The target is the UPF0235 protein C882_4304 from Alphaproteobacteria, possibly a single domain of it: MAAADPDIADAPPLEPCARGVRLFVRLTPKASRNALQGLAADADGGRVLKVAVTAVPENGKANQALVKLLAKVWKLPKSAVSITAGATDRRKTLLIESDDPQALADHLWERMRDHG

The starting binder is a 126-residue nanobody (VHH): EVQLVESGGGLVQPGGSLRLSCAASGRSLQLYLQAWYRQAPGKGRELVAGINMLDNTLYADSVKGRFTISRDNAKNTLYLQMNSLRPEDTAVYYCAAVKPAFGGRYSLSASNFGYWGQGTLVTVSS

Backbone model:
């Protein structure tokens, strides 16, 4: 069996870690509405959550809108949600802080997977 | 700690069917890559089927159309439905699981899996 079939071995867009859950996102700024748009394959392997915001990309406005939208949709404190990589890139890594990373990852995955 | 326990093995005639179960405990495996492997006497361990967190599946050519991998996340249980069994399907069957990291590439090589069950014997014989 070929070892290079990424469809079966793809990572989810979530990764529990010591401080909480890393979330992998592709952000589209200047969209017509704020919305979670389901999952997509990332060019480097794994899956990302597609998110659209109406905010412009300049001066961190789209990043702030992203954090606000995710916190609202998932009923999380905004202070628990931060961007840890890709601040100037459409592909972003976020940290969602949690005392129980595995439980949070499972919960968020259940909310996402209906589009997979 | 994840623990995996297989069941459902036994003796069956050629052409028959069996359903294997792998009950997981310790944590939910919904975000895990899961697979069935088998090992016949005197042979190496080979992949039978795999399933990922999106329920995408992959089968060894030797079992396509006859075997179906599935899972029930509410029961934290992986299944293998085996139909049209043949004597060459005789083996110990193992379930296995690994949590893929983002950006990581995992072949479906047995060495990439971190959790394994004890195995359940399937014998296909007249």
């Amino acid at each position: 069996m070929a070892a290079a079939d990424p469809d079966i071995a793809d990572a989810p867009p979530l990764e529990p870690c010591a401080r909480g859950v890393r979330l992998f996102v592709r952000l589209t700024p200047k969209a017509s509405r704020n919305a979670l748009q389901g999952l997509a394959a990332d060019a480097d392997g794994g899956r990302v959550l597609k998110v659209a915001v109406t905010a412009v990309p300049e001066n961190g406005k789209a990043n702030q809108a992203l954090v606000k939208l995710l916190a609202k949709v998932w009923k999380l404190p905004k202070s628990a949600v931060s961007i840890t990589a890709g601040a100037t890139d459409r592909r972003k890594t976020l940290l969602i802080e949690s005392d129980d990373p595995q439980a949070l990852a499972d919960h968020l995955w259940e909310r996402m997977r209906d589009h997979g | 700690e994840v623990q995996l326990v297989e069941s459902g093995g036994g003796l069956v005639q050629p052409g028959g069917s069996l359903r294997l179960s792998c009950a997981a405990s310790g944590r939910s495996l919904q975000l895990y890559l899961q697979a069935w492997y088998r090992q016949a006497p005197g042979k190496g361990r080979e992949l039978v089927a795999g399933i990922n967190m999106l329920d995408n599946t992959l089968y060894a050519d030797s079992v396509k159309g006859r075997f179906t991998i599935s899972r029930d996340n509410a029961k934290n249980t992986l299944y293998l439905q085996m139909n049209s069994l043949r004597p060459e399907d005789t083996a110990v069957y193992y379930c296995a699981a690994v949590k893929p990291a983002f950006g990581g590439r995992y072949s479906l090589s047995a060495s990439n899996f971190g959790y394994w069950g004890q195995g359940t014997l399937v014998t296909v014989s007249s």

The site spans a target loop from Asp5 to Pro13, a helix bearing Trp109, and strand residues including Glu15, Phe24, Asp42 and Arg47. At the start, the nanobody's CDR1 lies mainly against the helix, CDR2 covers the loop and reaches target Trp109, and CDR3 extends from the loop onto the strands. Numbering runs sequentially along each chain and follows no antibody scheme. All structures and binding effects here are model predictions, and none comes from an experiment. Each round modifies the current lead, which is initially the starting design.

Round 1 makes the replacement p.Met53Phe in CDR2, and predicted binding is much stronger. Methionine rests on target Ala11, Pro12 and Trp109; phenylalanine keeps these and adds Pro13 and Arg47. A broad, rigid ring probably fills this space between loop and helix better than a slender chain. The pose also shifts: binder Phe102 gains a backbone hydrogen bond to target Glu15, while binder Lys99 and Pro100 lose some packing. This variant becomes the current lead.

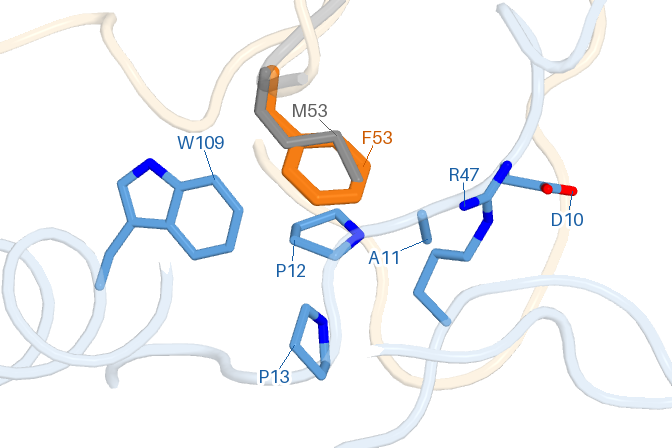
The p.Met53Phe replacement, old side chain in gray and new in orange, with target residues including Pro12, Pro13, Arg47 and Trp109 in blue. Dashes in these pictures mark polar contacts in a single prediction; the text goes by what most predictions agree on, which may be fewer bonds.

Round 2 combines p.Leu58Ala in CDR2 with p.Lys99Phe in CDR3, and computed binding goes up. Lysine has no stable partner in the current lead, whereas phenylalanine lies against target Pro12, Glu15 and Pro16. Alanine gives up most of leucine's contact with target Ile8. Aromatic rings pack well on prolines, making binder Phe99 the likelier contributor, although neither replacement is tested alone. Both are carried forward.

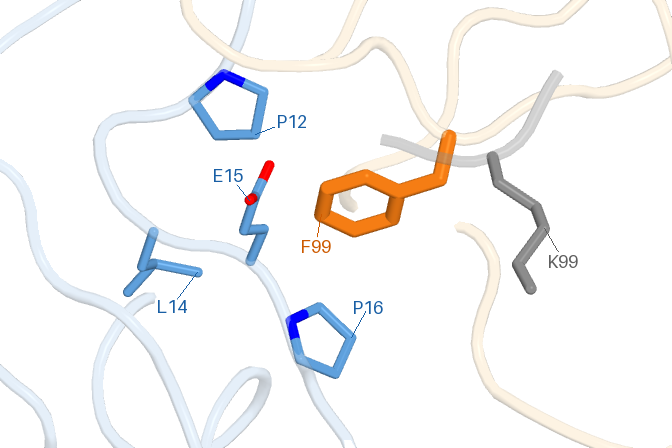
The p.Lys99Phe replacement beside target Pro12, Leu14, Glu15 and Pro16.

With p.Gly104Ser in CDR3, round 3 leaves predicted binding about the same. Glycine only grazes target Ala9 and Asp44, and the serine hydroxyl finds no lasting target partner. Binder Asn52 loses its hydrogen bond to the target Asp7 backbone at no evident cost. The current lead stays.

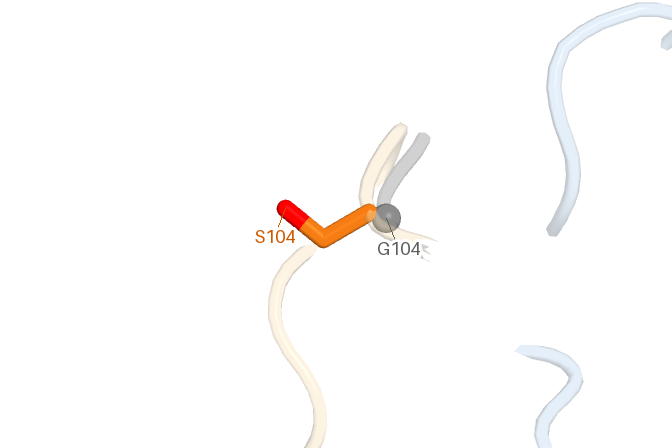
The p.Gly104Ser replacement, with no target residue near enough to draw.

In round 4, p.Asn52Met and p.Phe53Trp in CDR2 make predicted binding much weaker. Asparagine hydrogen-bonds to the target Asp7 backbone and touches Ile8; methionine cannot donate that bond and settles on target Ala9. Tryptophan largely keeps phenylalanine's neighbours, reaches target Pro13 and Leu39, and bonds to the Asp10 backbone. Elsewhere, binder Gln30, Leu33 and Pro100 lose contacts with target Glu110, Ile8 and Pro12, respectively. The added bulk may disturb the surrounding fit, but the two effects cannot be separated. Neither replacement is kept.

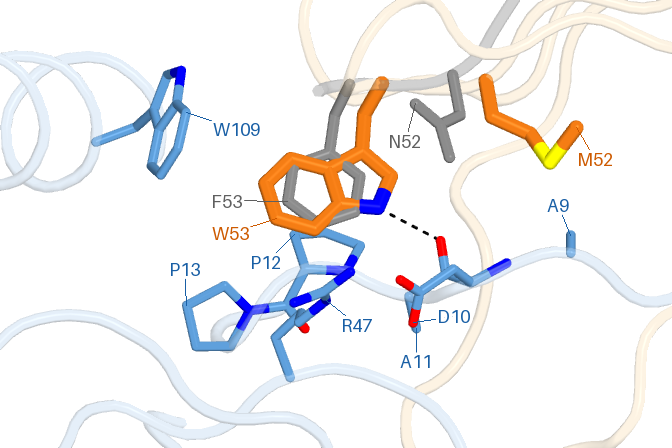
The p.Phe53Trp and p.Asn52Met replacements with target Ala9 through Pro13, Arg47 and Trp109.

Round 5 tries p.Thr57Ala in CDR2, and computed binding holds roughly steady. Threonine sits at the fringe, near target Asp5 and Ile8, and alanine only brushes Ile8, so there seems little to lose. A new hydrogen bond from binder Arg105 to the target Ala43 backbone brings no clear benefit. The current lead is unchanged.

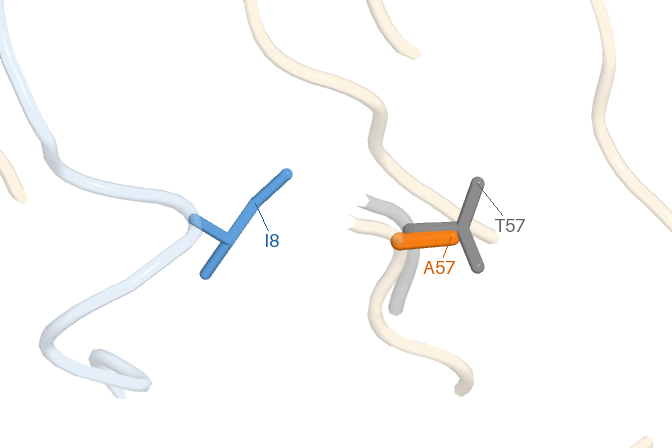
The p.Thr57Ala replacement near target Ile8.

The round 6 pair, p.Gly50Trp and p.Asn52Leu in CDR2, is expected to hurt binding. Tryptophan covers target Pro6 and Ile8, where glycine makes almost no contact. Leucine trades asparagine's hold on target Asp7 and Ile8 for contact with Asp10, and binder Phe102 loses its backbone bond to target Glu15. Extra nonpolar surface apparently fails to compensate for a poorer polar fit, though either replacement could be responsible. Both are dropped.

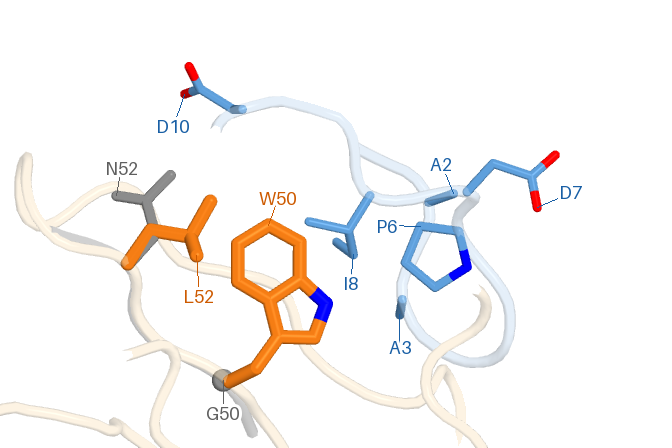
The p.Asn52Leu and p.Gly50Trp replacements with target residues including Pro6, Asp7, Ile8 and Asp10.

Round 7 introduces p.Ser28Gly in CDR1, with essentially no change in predicted binding. Both residues scarcely reach target Asp106, which suggests that the serine side chain contributes little. The current lead keeps serine.

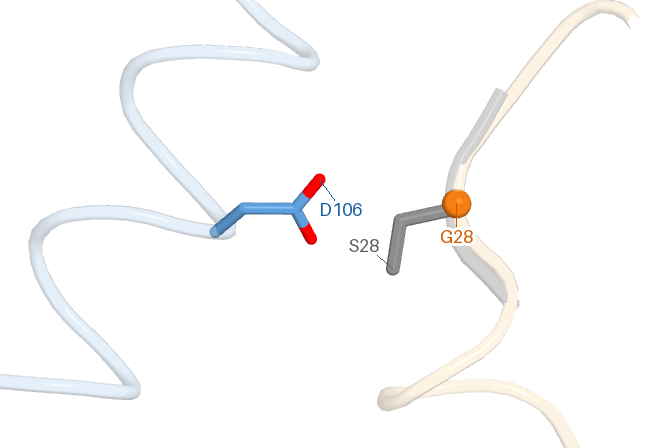
The p.Ser28Gly replacement near target Asp106.

After p.Phe102Met in CDR3, computed binding in round 8 is about level. Methionine preserves the backbone hydrogen bond to target Glu15 and the packing against Phe24, Asp42 and Gly46, losing Val48. A flexible nonpolar chain seems able to stand in for the ring, so aromaticity appears unnecessary here. The current lead stays as it is.

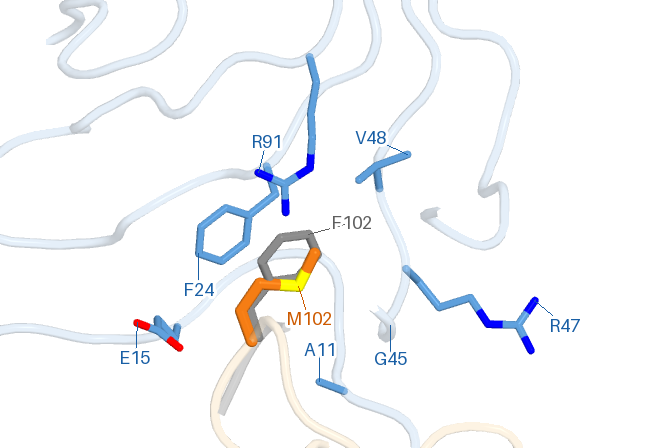
The p.Phe102Met replacement among target residues including Glu15, Phe24, Arg47 and Val48.

Round 9 tests p.Thr57Val in CDR2, which is expected to make little difference. Valine has a methyl in place of threonine's hydroxyl and likewise only skims target Asp5 and Ile8. Together with the alanine variant, this points to a tolerant peripheral position. The replacement is not adopted.

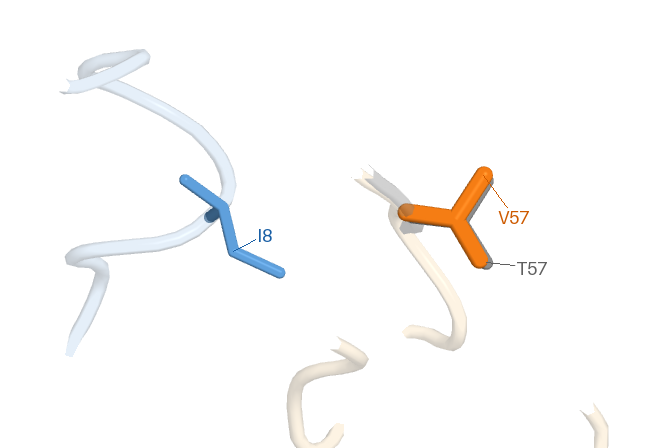
The p.Thr57Val replacement near target Ile8.

Round 10 pairs p.Leu31Tyr in CDR1 with p.Asn52Leu in CDR2, and computed binding goes down sharply. The variant cannot be placed reliably on the target, so its contacts are unknown. In the current lead, binder Leu31 nestles among target Pro12, Leu14, Ala105 and Trp109, while binder Asn52 holds target Asp7 and Ile8. Tyrosine may be too long and polar for that hydrophobic recess, but this is conjecture, and losing asparagine may also contribute. The pair is discarded.

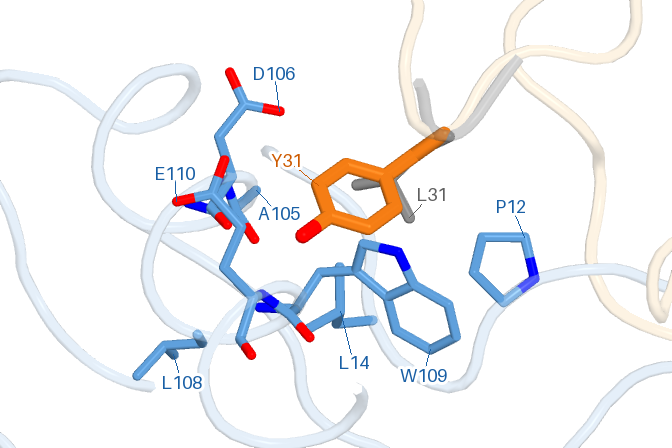
The p.Leu31Tyr variant laid onto the earlier design's pose, with target residues including Pro12, Leu14, Ala105 and Trp109.

In round 11, p.Asn52Leu in CDR2 comes with p.Phe102Gln in CDR3, and predicted binding is weaker. Leucine touches target Ile8 and Asp10 but lacks asparagine's bond to Asp7. Glutamine keeps target Phe24, adds Ala11 and bonds to the Pro12 and Arg47 backbones, while phenylalanine's contacts with Glu15, Asp42, Gly46 and Val48 disappear. Every variant lacking binder Asn52 has fared worse, hinting that a small polar residue suits the target loop, though each carries a second replacement. The current lead is retained.

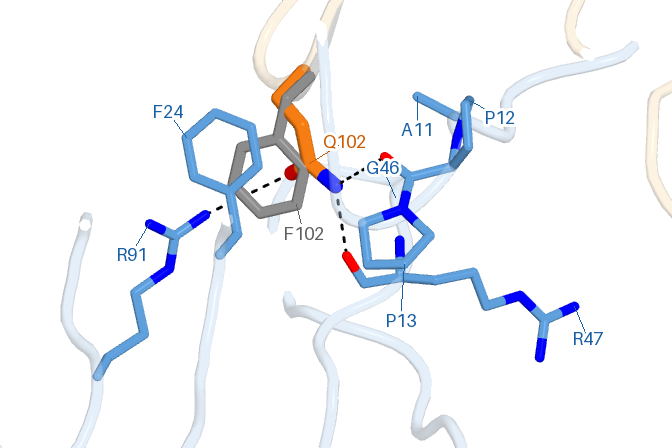
The p.Phe102Gln replacement with target residues including Ala11, Pro12, Phe24 and Arg47.

Round 12 places p.Pro100Val and p.Phe102Arg in CDR3, and predicted binding is stronger. Proline sits on target Ala11 and Pro12, whereas valine lies along Ala9, Asp10 and Ala11. Arginine loses target Val48 but keeps the backbone bond to Glu15 and the packing on Phe24 and Gly46, adding a salt bridge to Asp42 and a hydrogen bond to the Arg47 backbone. Its aliphatic stem plausibly substitutes for the ring while its charged tip meets the acid. Binder Leu33 also gains target Ala9, and binder Asn52 loses its bond to target Asp7. Both replacements enter the current lead, their separate shares unresolved.

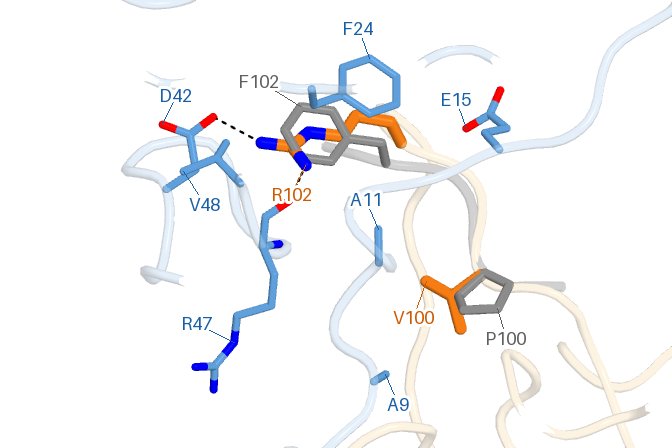
The p.Phe102Arg and p.Pro100Val replacements with target residues including Ala9, Glu15, Phe24, Asp42 and Arg47.

For p.Thr57Met in CDR2 and p.Ser107Asn in CDR3, round 13 shows little movement in computed binding. Before and after, these positions hardly reach target Ile8 and Ala9, respectively. Binder Arg102 picks up a hydrogen bond to the target Gly45 backbone without a noticeable payoff. Neither replacement is carried forward.

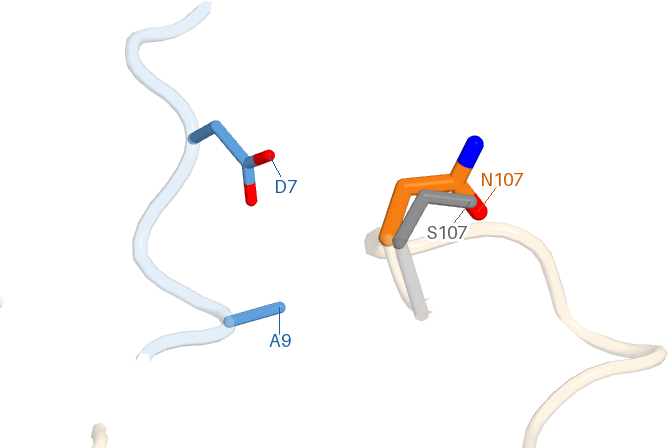
The p.Ser107Asn replacement near target Asp7 and Ala9.

Round 14 applies p.Gln34Met in CDR1 and p.Val100Pro in CDR3, and computed binding goes down. Neither residue at position 34 engages the target consistently. Proline returns to target Ala11 and Pro12, giving up valine's Ala9 and Asp10, while binder Leu33 and Phe53 lose target Ala9 and Pro13, respectively. Valine may therefore fit the loop better, although an indirect effect of methionine within the nanobody cannot be excluded. The current lead stands.

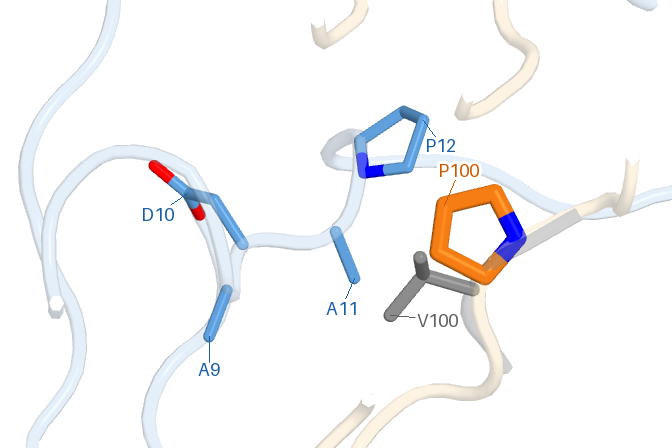
The p.Val100Pro replacement along target Ala9, Asp10, Ala11 and Pro12.

With p.Phe99Gly and p.Arg102Ser in CDR3, predicted binding in round 15 is far weaker. Glycine retains none of the ring's packing on target Pro12, Glu15 and Pro16. Serine keeps only the backbone bond to target Glu15, without arginine's packing or its salt bridge to Asp42, and the pose shifts. Removing both large side chains probably strips CDR3 of its main anchors, though the cost of each is unknown. Both replacements are rejected.

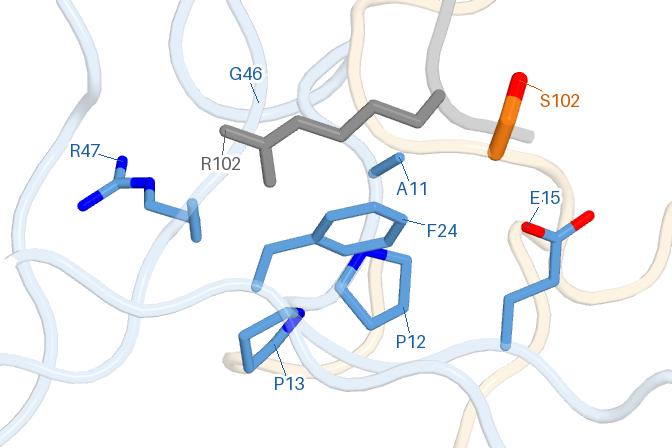
The p.Arg102Ser replacement with target residues including Glu15, Phe24, Gly46 and Arg47.

Round 16 joins p.Gln30Phe in CDR1 to p.Val100Arg in CDR3, a combination expected to hurt binding. Glutamine hydrogen-bonds to target Asp106, Glu110 and Arg113 and leans on Trp109; phenylalanine rests on Trp109 and Glu110 but cannot supply those bonds. Arginine keeps target Ala11 and bonds to the Ala9 backbone, losing valine's packing on Ala9 and Asp10. Binder Arg102 also loses its backbone bond to target Glu15. The charged helix face probably prefers a polar partner, but either replacement may carry the cost, and neither is kept.

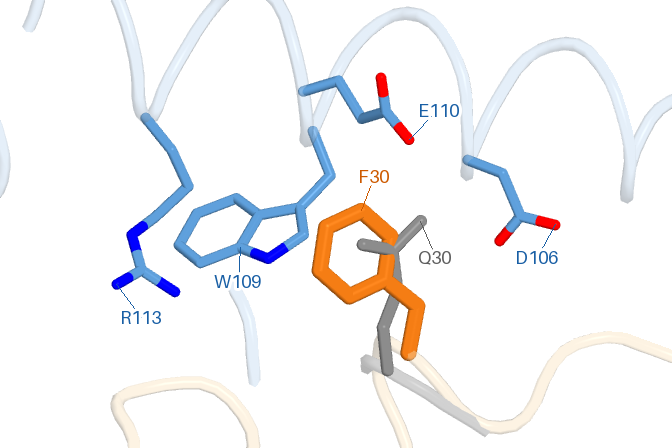
The p.Gln30Phe replacement facing target Asp106, Trp109, Glu110 and Arg113.

The best design overall is the round 12 variant, carrying p.Met53Phe, p.Leu58Ala, p.Lys99Phe, p.Pro100Val and p.Phe102Arg. Its predicted binding is much stronger than that of the start, and its interface is modelled with confidence.

Its sequence is: EVQLVESGGGLVQPGGSLRLSCAASGRSLQLYLQAWYRQAPGKGRELVAGINFLDNTAYADSVKGRFTISRDNAKNTLYLQMNSLRPEDTAVYYCAAVFVARGGRYSLSASNFGYWGQGTLVTVSS

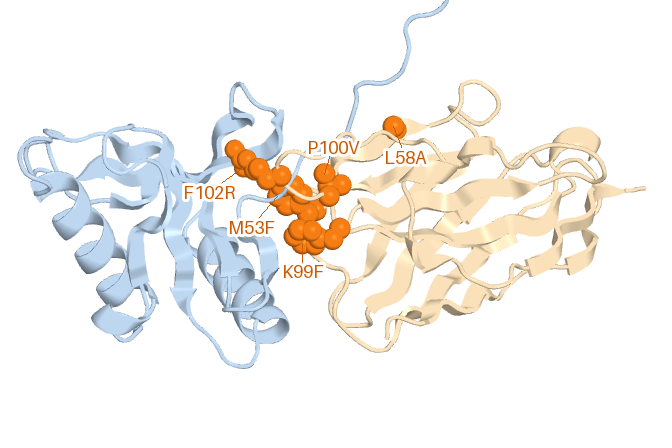
The whole final complex, with the target pale blue, the binder pale orange and side chains that differ from the start as orange spheres.

Against this target, the predictions favor a binder with well-fitted nonpolar side chains around target Pro12 and Trp109, flanked by polar contacts. The clearest preference, and the only gain traced to a single replacement, is phenylalanine over methionine at binder position 53. Paired replacements support an aromatic ring at 99 against the target prolines, valine at 100 along the loop, and a long side chain at 102, preferably arginine, which both covers target Phe24 and pairs with Asp42. On similarly paired evidence, they favor keeping binder Gln30 on the charged helix face, Leu31 in the hydrophobic recess and Asn52 by the loop backbone.

The predictions disfavor combinations that put a nonpolar residue at binder position 52, enlarge 31 to tyrosine or 53 to tryptophan, trade away the hydrogen bonds of 30, or shrink 99 and 102 together. The replacements tried at peripheral positions 28, 57, 104 and 107 are expected to make little difference.